# Nanobody replacements against an AlpA family transcriptional regulator

Target, an AlpA family transcriptional regulator from Rhodobacterales (possibly a single domain): MTQLQRLGVNDSTAARMIGVTKAEFLAMVRTGTMPQPRPLGPGILRWRVADLDDALRPPRFEAEEFEP

Starting nanobody (VHH): QVQLQESGGGLVQPGGSLRLSCTASESFYDINSIGWYRQISGKERELVARIFIVDSETDYSDSVKGRFTITRDNTKNTVYLQMNSLKRGDTAVYYCNAKKGFGRNIKDIWGQGTQVTVSS

Predicted structure:
Amino acid sequence: MTQLQRLGVNDSTAARMIGVTKAEFLAMVRTGTMPQPRPLGPGILRWRVADLDDALRPPRFEAEEFEP
Amino acid sequence: QVQLQESGGGLVQPGGSLRLSCTASESFYDINSIGWYRQISGKERELVARIFIVDSETDYSDSVKGRFTITRDNTKNTVYLQMNSLKRGDTAVYYCNAKKGFGRNIKDIWGQGTQVTVSS
């Protein structure tokens, strides 16, 4: 079975994919918890699915802070 | 790198009005919020007002709520601060600020500042 994979999503779909309400998702964007969308045209804002996935990943600070 | 250019400062009497503008050198790509901070002489910079790019929601300090209005020109890379009913205590250097990015990598971008003086 083959599903069409979306590359970019609007705020409602981004919120559903994250598991929150649209209002909660937009609040996370305002506070910097979630990334800004790409402006693709007049009134067209889309989040890259890859950027949403990356925003959920834990930080990799241990590797950057380690001194050999 | 986005650069910010402020204009509109000056000398005004108490009760008067000024409008500040802040123009970004390029589009608001990856900009979280744009707004204004001020530095009253001898004090640290404090938030005055900001507008969030994603949905145009606004945030005001209590000291200016009801007197100042921040707006965004959707056809330009410009944000305005309308300052009404100015008081001597509003005298400060006003800095445009943009926050870029998200998470732990949020960066502040600052303008050069514009002086607002409220005096008879």
């Amino acid at each position: 079975m083959t599903q069409l994979q979306r590359l970019g999503v609007n705020d409602s779909t981004a919120a559903r994919m994250i598991g929150v309400t649209k209002a909660e998702f937009l609040a996370m964007v305002r506070t910097g918890t979630m990334p800004q969308p790409r402006p693709l045209g007049p009134g067209i804002l889309r989040w890259r699915v890859a950027d949403l996935d990356d925003a959920l990943r834990p930080p990799r600070f241990e590797a950057e802070e380690f001194e050999p | 790198q986005v650069q910010l250019q402020e204009s509109g400062g000056g000398l005004v009497q108490p009760g008067g009005s000024l409008r500040l503008s802040c123009t970004a050198s390029e589009s608001f790509y990856d900009i979280n919020s744009i707004g204004w901070y001020r530095q009253i002489s001898g004090k640290e910079r404090e938030l005055v007002a900001r507008i969030f790019i994603v949905d145009s929601e606004t945030d005001y300090s209590d000291s200016v709520k009801g007197r100042f209005t921040i707006t965004r020109d959707n056809t330009k890379n410009t944000v305005y601060l309308q300052m009404n009913s100015l008081k001597r205590g509003d005298t400060a250097v006003y800095y445009c600020n943009a926050k870029k990015g998200f998470g732990r990598n949020i960066k502040d971008i600052w303008g050069q500042g514009t002086q607002v003086t409220v005096s008879s």

The site included target V29 and R30 on a helix, the following loop from G32 to P37, and nearby P39, W47 and A55. The nanobody's CDR1 reached P39 and the helix backbone, CDR2 gathered around R30 and a hydrophobic patch beside it, and CDR3 lay along the loop. Numbering is sequential along each chain and follows no antibody scheme.

All structures and binding outcomes here were predicted by computation, and none was measured. Each mutant was compared with its parent, the best design at that point, and its replacements were carried forward only where stated.

## E57L

Binder E57, in CDR2, rested against target R30. Replacing it with leucine left the modelled interaction about the same. L57 lay against R30 too, which suggested that this contact did not need a negative charge.

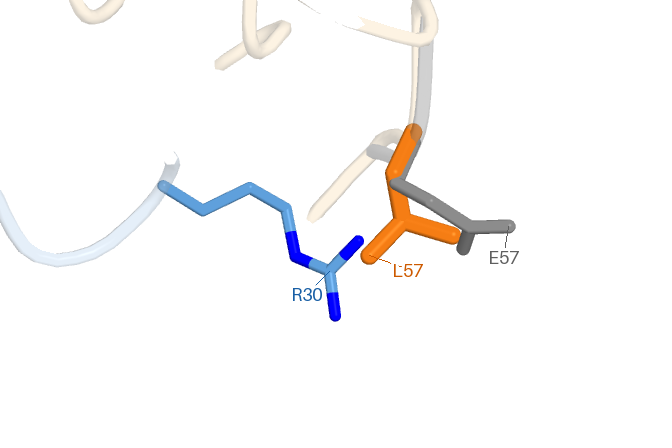
E57L beside target R30, with the old side chain in gray, the new one in orange and the target in blue. In every panel, a dashed line is a polar contact in that particular model; only those that persist from model to model count as bonds in the text.

## D55R

Binder D55, in CDR2, formed a salt bridge with target R30. With arginine here, the modelled interaction became far weaker. The nanobody could not be placed reliably, so there were no new contacts to interpret. The likely cause was the exchange of an attractive charge pair for two repelling positive charges.

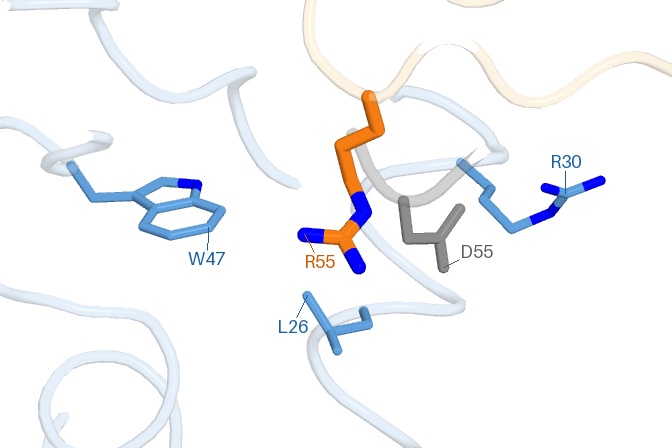
D55R with target L26, R30 and W47.

## I31F

Binder I31, in CDR1, only grazed target Q36. Phenylalanine was expected to help, and this mutant became the parent.

F31 made no more than the same glancing contact. Elsewhere, binder F102 gained contact with target T33, while binder N32 lost its hydrogen bonds to the backbone of target V29 and R30. The ring may have altered how the binder's loops sat, but the contacts did not clearly explain the gain.

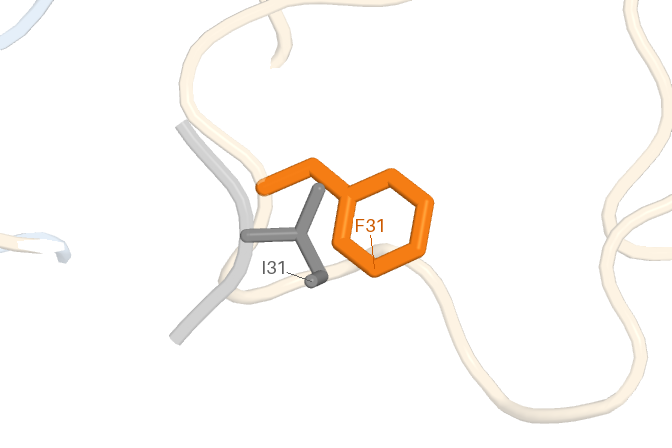
I31F, with no target residue near enough to be drawn.

## D55F

This mutant put phenylalanine in place of binder D55, the salt-bridge partner of target R30. The replacement was expected to hurt badly.

F55 lay against target V29, R30 and W47, and binder E57 took up a salt bridge with R30. Binder V54, however, lost its contacts with target L26, V29 and W47. The ring apparently crowded its neighbour off the hydrophobic patch, and the substitute charge pair did not make up for the losses.

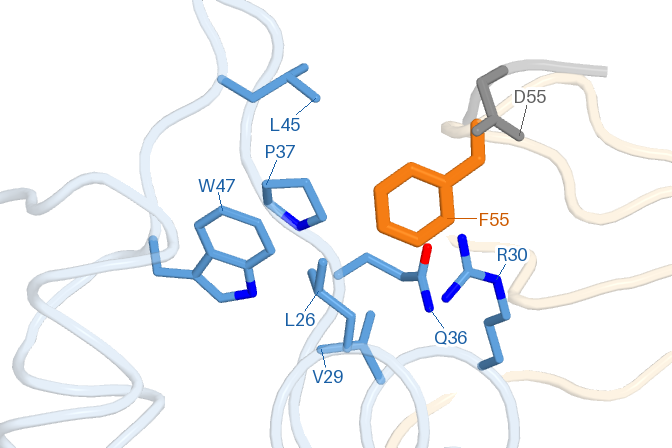
D55F, with the old binder laid onto the new pose, near target L26, V29, R30 and W47.

## Y29H

Binder Y29, in CDR1, sat against target P39. Histidine made no appreciable difference to predicted binding. H29 kept the proline contact, so the smaller aromatic ring seemed to serve about as well.

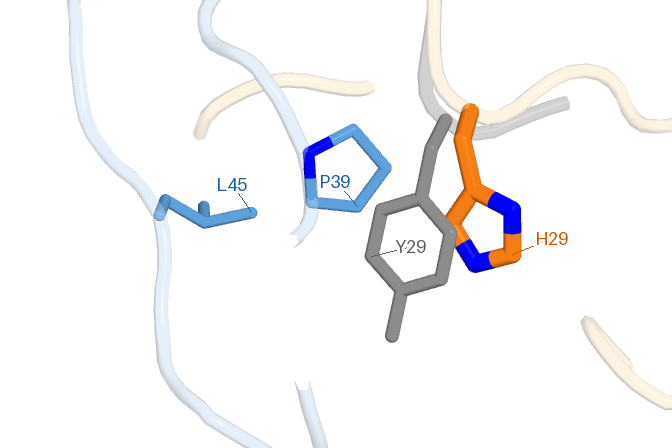
Y29H with target P39 and L45.

## E57M

Methionine replaced binder E57, which lay alongside target R30. The modelled interaction held roughly steady. M57 still touched R30, though binder I106 lost contact with target G32. As with leucine, an uncharged side chain appeared sufficient to cover the arginine.

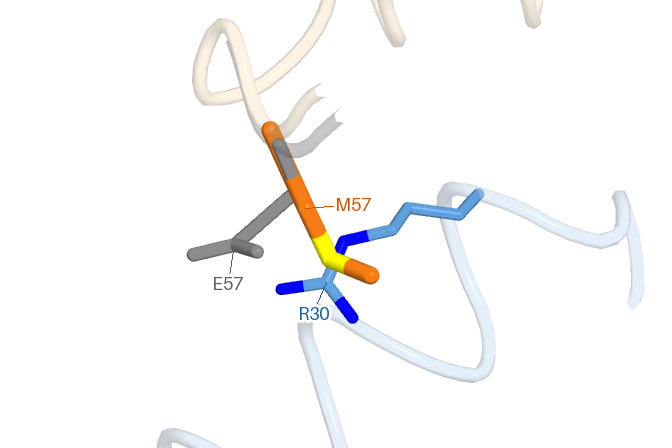
E57M next to target R30.

## F31I, S33V, I34M and F52Y

In CDR1, binder F31, which brushed target Q36, reverted to isoleucine, while S33 and I34, neither in steady contact with the target, became valine and methionine. In CDR2, F52, which rested on target R30, became tyrosine. Together these replacements weakened the modelled interaction.

All four positions kept their previous relation to the target. Binder Y29 gained contact with target R38, binder N32 hydrogen-bonded to target Q36, and binder F102 lost target T33. Undoing I31F may have contributed, but the mutant did not separate the effects.

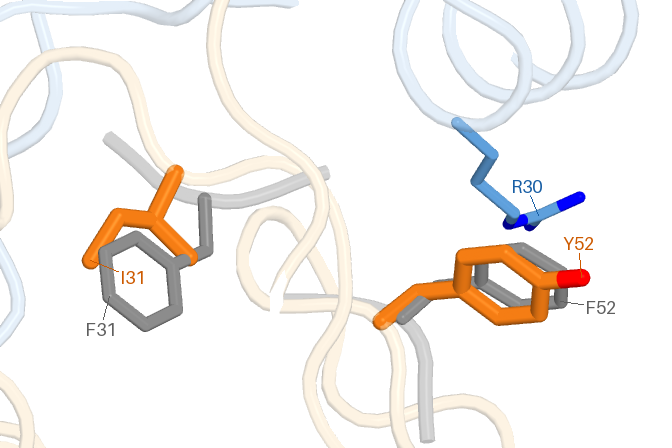
F52Y and F31I, with target R30.

## F102N

Binder F102, in CDR3, spread over target G32, T33, M34, P35 and A55. Asparagine was expected to hurt. N102 retained only P35, probably because a short polar amide could not cover this largely nonpolar surface as the phenyl ring had.

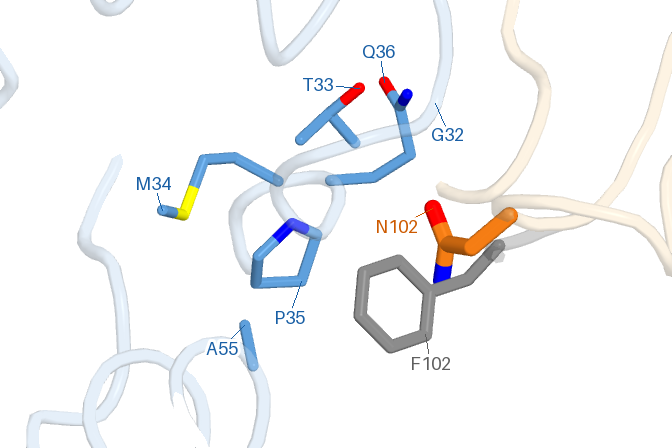
F102N with target G32 through Q36 and A55.

## G101R

Binder G101, in CDR3, made marginal contact with target G32. The modelled interaction got weaker when it became arginine.

R101 reached target P35, and binder N32 and R104 gained hydrogen bonds to the target backbone. Meanwhile, binder F102 came away from target G32, T33 and M34. The added bulk, or the loss of glycine's backbone freedom, may have unseated the neighbouring ring.

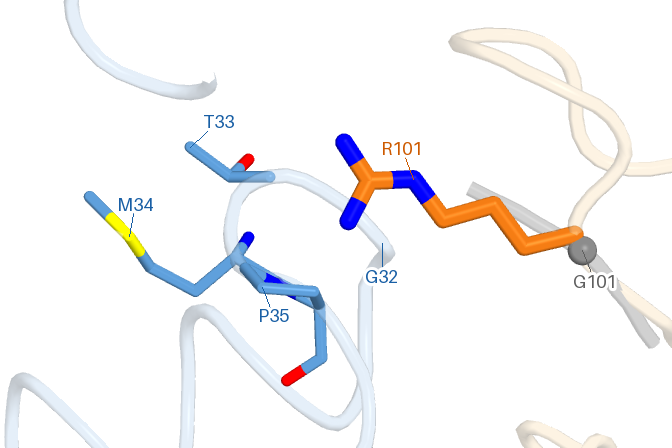
G101R with target G32, T33, M34 and P35.

## N32Q

In the parent, N32 of CDR1 lightly touched target V29 through G32, as well as Q36. Lengthening it to glutamine made the modelled interaction much weaker.

Q32 pressed against target R30 and hydrogen-bonded to its backbone, while binder F102 lost target T33. These changes did not readily account for so large a loss. One possibility was that the longer amide fitted poorly at the end of the helix.

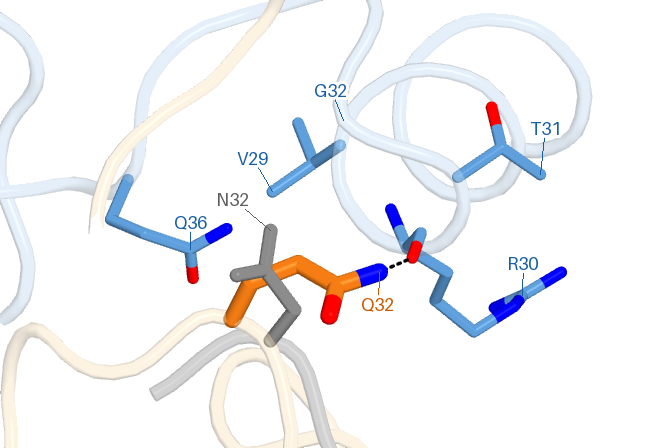
N32Q among target V29, R30, T31, G32 and Q36.

## V54L

Binder V54, in CDR2, nestled among target L26, V29, P37 and W47. A change to leucine was expected to hurt.

L54 kept V29, P37 and W47 but lost L26. In CDR3, F102 and I106 lost target G32, and F102 traded target T33 for D51. Binder N32 regained its hydrogen bonds to the helix backbone. The larger side chain seemed to change how the nanobody sat without filling the patch any better.

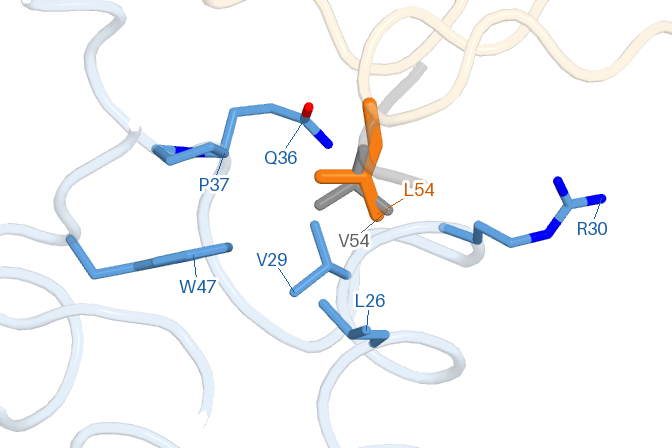
V54L against target L26, V29, P37 and W47.

## G103Q

Binder G103, in CDR3, shared a main-chain hydrogen bond with target G32. With glutamine the modelled interaction got stronger, and the mutant became the parent, retaining I31F.

Q103 preserved that bond, lay against target T33, and added hydrogen bonds to the backbone of target T33 and A55. Binder R104 also bonded to the backbone of target R60, although binder F102 and I106 lost their packing against G32. The long amide probably helped by reaching backbone groups that glycine could not.

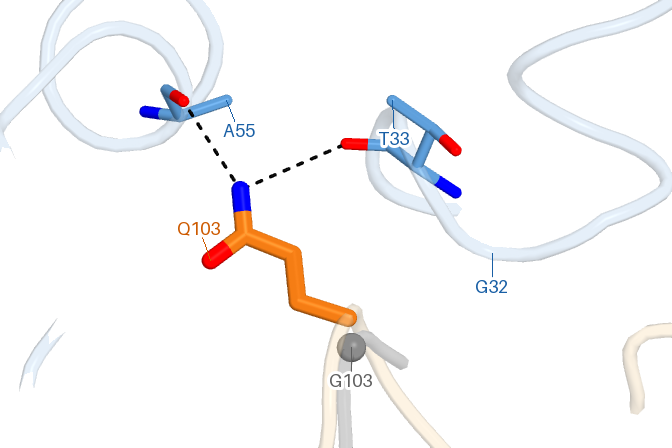
G103Q with target G32, T33 and A55.

## V54P, F102M, N105D and I106P

Proline replaced binder V54 on target L26, V29, P37 and W47, and methionine replaced binder F102 on target M34, P35 and A55. Further along CDR3, N105, with no lasting target contact, became aspartate, and I106, which skimmed target T31 and G32, became proline. The combination was expected to hurt severely.

P54 lost L26 and W47 while gaining Q36, and M102 exchanged A55 for G32. Neither D105 nor P106 held a target contact. Binder Q103 still bonded to T33 but lost its bonds to the T33 and A55 backbone. Disturbing both hydrophobic contacts and the CDR3 bonds was a plausible cause, though no single replacement could be blamed.

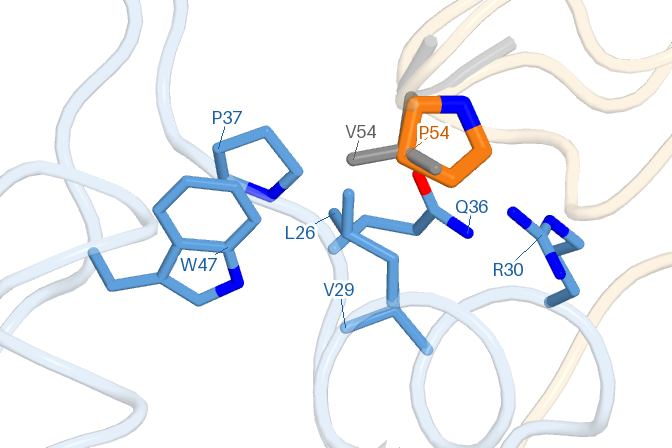
V54P with target L26, V29, Q36, P37 and W47.

## I106V

Binder I106 sat at the fringe of target T31 and G32. Shortening it to valine was predicted to be about neutral. V106 made the same faint contacts. The bonds from binder Q103 and R104 to the backbone of target T33 and R60, respectively, disappeared, suggesting that neither was essential.

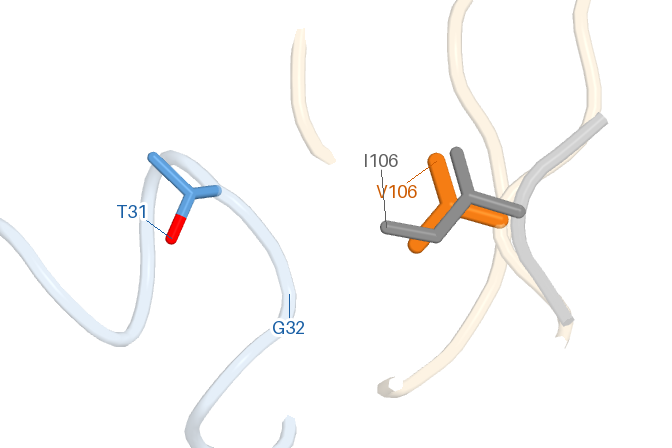
I106V near target T31 and G32.

## V54I

Isoleucine replaced binder V54 in the patch formed by target L26, V29, P37 and W47. The modelled interaction weakened. Like leucine, I54 lost L26 and kept the rest, and binder R104 lost its bond to the backbone of target R60. Because isoleucine shares valine's branching near the backbone, the extra size was the likelier problem.

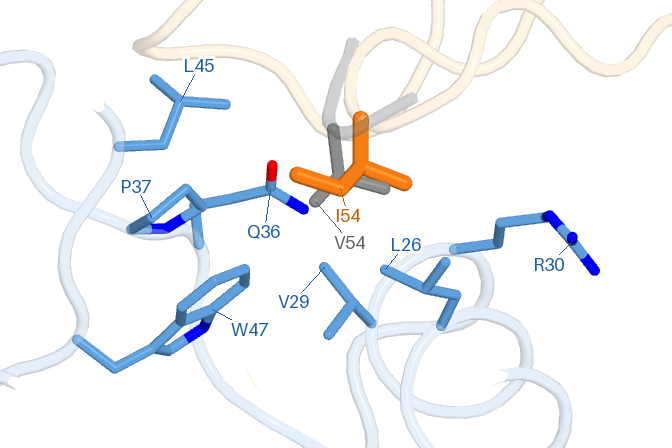
V54I with target L26, V29, P37 and W47.

## F28L, Y29H, F52Y and E57L

In CDR1, binder F28, which had no steady target contact, became leucine, and Y29, which touched target P39 and L45, became histidine. In CDR2, F52 and E57, both against target R30, became tyrosine and leucine. The set was expected to help, and all four replacements passed into the new parent.

H29 kept P39 but not L45, Y52 and L57 stayed on R30, and L28 made no lasting contact. Binder N32 settled against target Q36. These contacts offered no clear explanation. Y29H and E57L had each been neutral in earlier parents, and F28L and F52Y had not been tested alone, so the credit belonged to the combination.

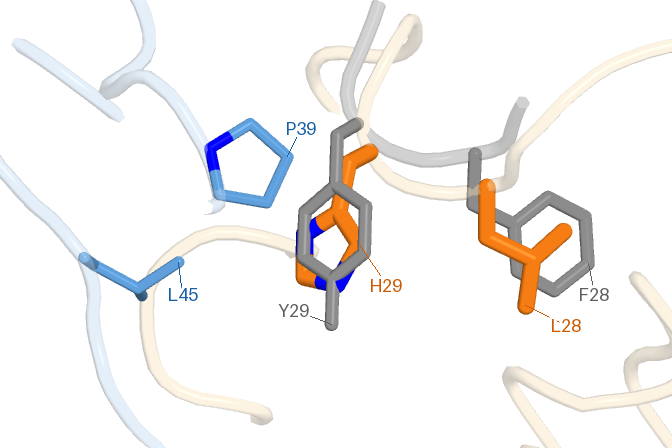
Y29H and F28L, with target P39 and L45.

## F31R

Binder F31, still only just in contact with target Q36, was replaced with arginine. The modelled interaction became far weaker.

R31 touched Q36 just as lightly, and binder N32 switched from packing against Q36 to hydrogen-bonding with it. Over in CDR3, Q103 lost its bonds to the backbone of target G32 and T33. Position 31 therefore seemed to act indirectly, perhaps supporting the loops through packing that a flexible, charged side chain could not supply.

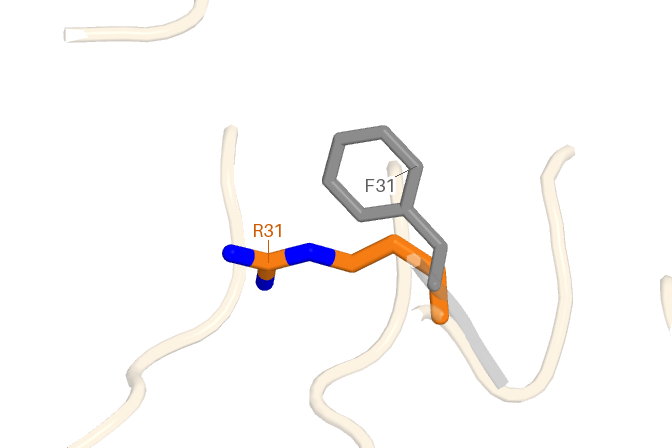
F31R, with no target residue close enough to show.

## Y52N

Binder Y52 lay against target R30. Asparagine in its place was expected to hurt. N52 still touched R30, so no lost partner explained the result. An aromatic ring probably offered the arginine a broader surface, and perhaps a cation–π interaction, which a small amide lacked.

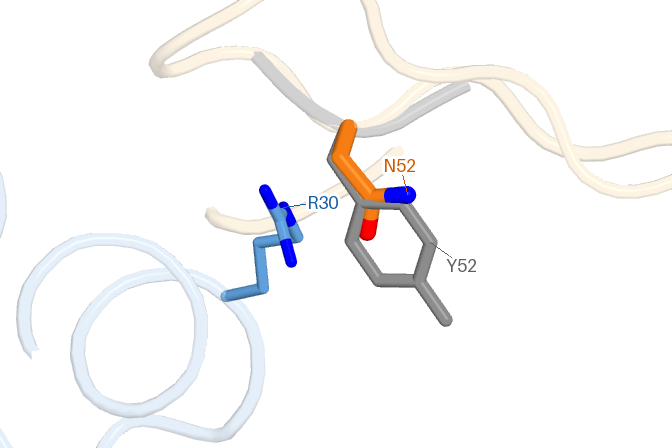
Y52N beside target R30.

## N32Y, V54F, F102Y and Q103Y

Tyrosines replaced binder N32, which touched target Q36; F102, which covered target M34, P35 and A55; and Q103, which bonded to the backbone of target G32, T33 and A55. Phenylalanine replaced binder V54 on target L26, V29, P37 and W47. The result was a much weaker modelled interaction.

The nanobody shifted, and its H29 left target P39. Y32 bonded to the backbone of target V29, F54 exchanged target W47 for R30, and Y102 moved to target Q36 and D51. Y103 occupied the surface F102 had covered, without the main-chain bond to G32. New polar contacts, including a salt bridge from binder R104 to target D54, did not compensate. The combined bulk probably forced a poorer fit, though the individual effects were not separable.

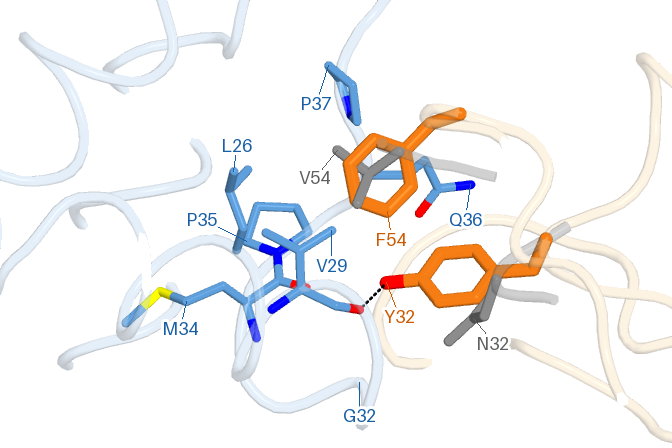
V54F and N32Y, with target L26, V29, Q36 and P37 among the residues drawn.

## The design with F28L, Y29H, I31F, F52Y, E57L and G103Q

The best design overall combined I31F, G103Q and the set of F28L, Y29H, F52Y and E57L. Its modelled interaction was far stronger than that of the starting nanobody, and its interface was predicted with confidence.

Final sequence: QVQLQESGGGLVQPGGSLRLSCTASESLHDFNSIGWYRQISGKERELVARIYIVDSLTDYSDSVKGRFTITRDNTKNTVYLQMNSLKRGDTAVYYCNAKKGFQRNIKDIWGQGTQVTVSS

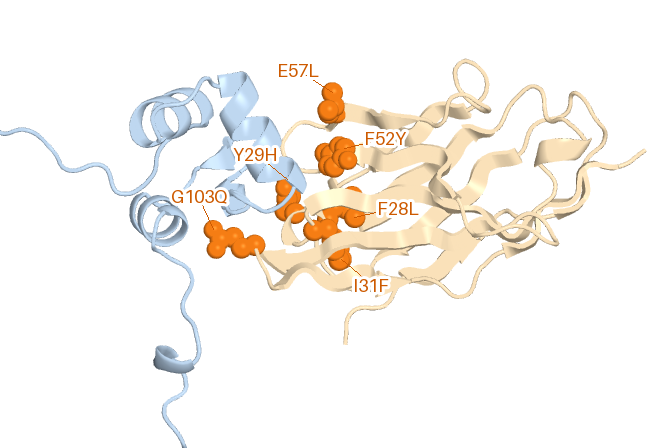
The final complex, with the target in pale blue, the binder in pale orange and the side chains that differ from the start as orange spheres.

## What the predictions favored for this target

In CDR2, the predictions favored aspartate at binder position 55 to pair with target R30, and an aromatic ring at 52 against the same arginine. Valine suited position 54, where it reached target L26, V29, P37 and W47 together. In CDR3, they favored phenylalanine at 102 over target M34, P35 and A55, with glycine at 101 and a glutamine at 103 that could hydrogen-bond to the target backbone.

In CDR1, phenylalanine was preferred at 31 despite its minimal target contact, and the short amide of asparagine at 32. Binder positions 29, 57 and 106 were more forgiving, accepting tyrosine or histidine at 29, glutamate, leucine or methionine at 57, and isoleucine or valine at 106.

The predictions argued against arginine at binder positions 31, 55 or 101, a ring at 55, small polar side chains at 52 or 102, and even one extra carbon at 32 or 54. Several mutants gained hydrogen bonds or salt bridges and still had weaker predicted binding, so preserving the fit around target R30 and the adjoining loop appeared to matter more than adding contacts.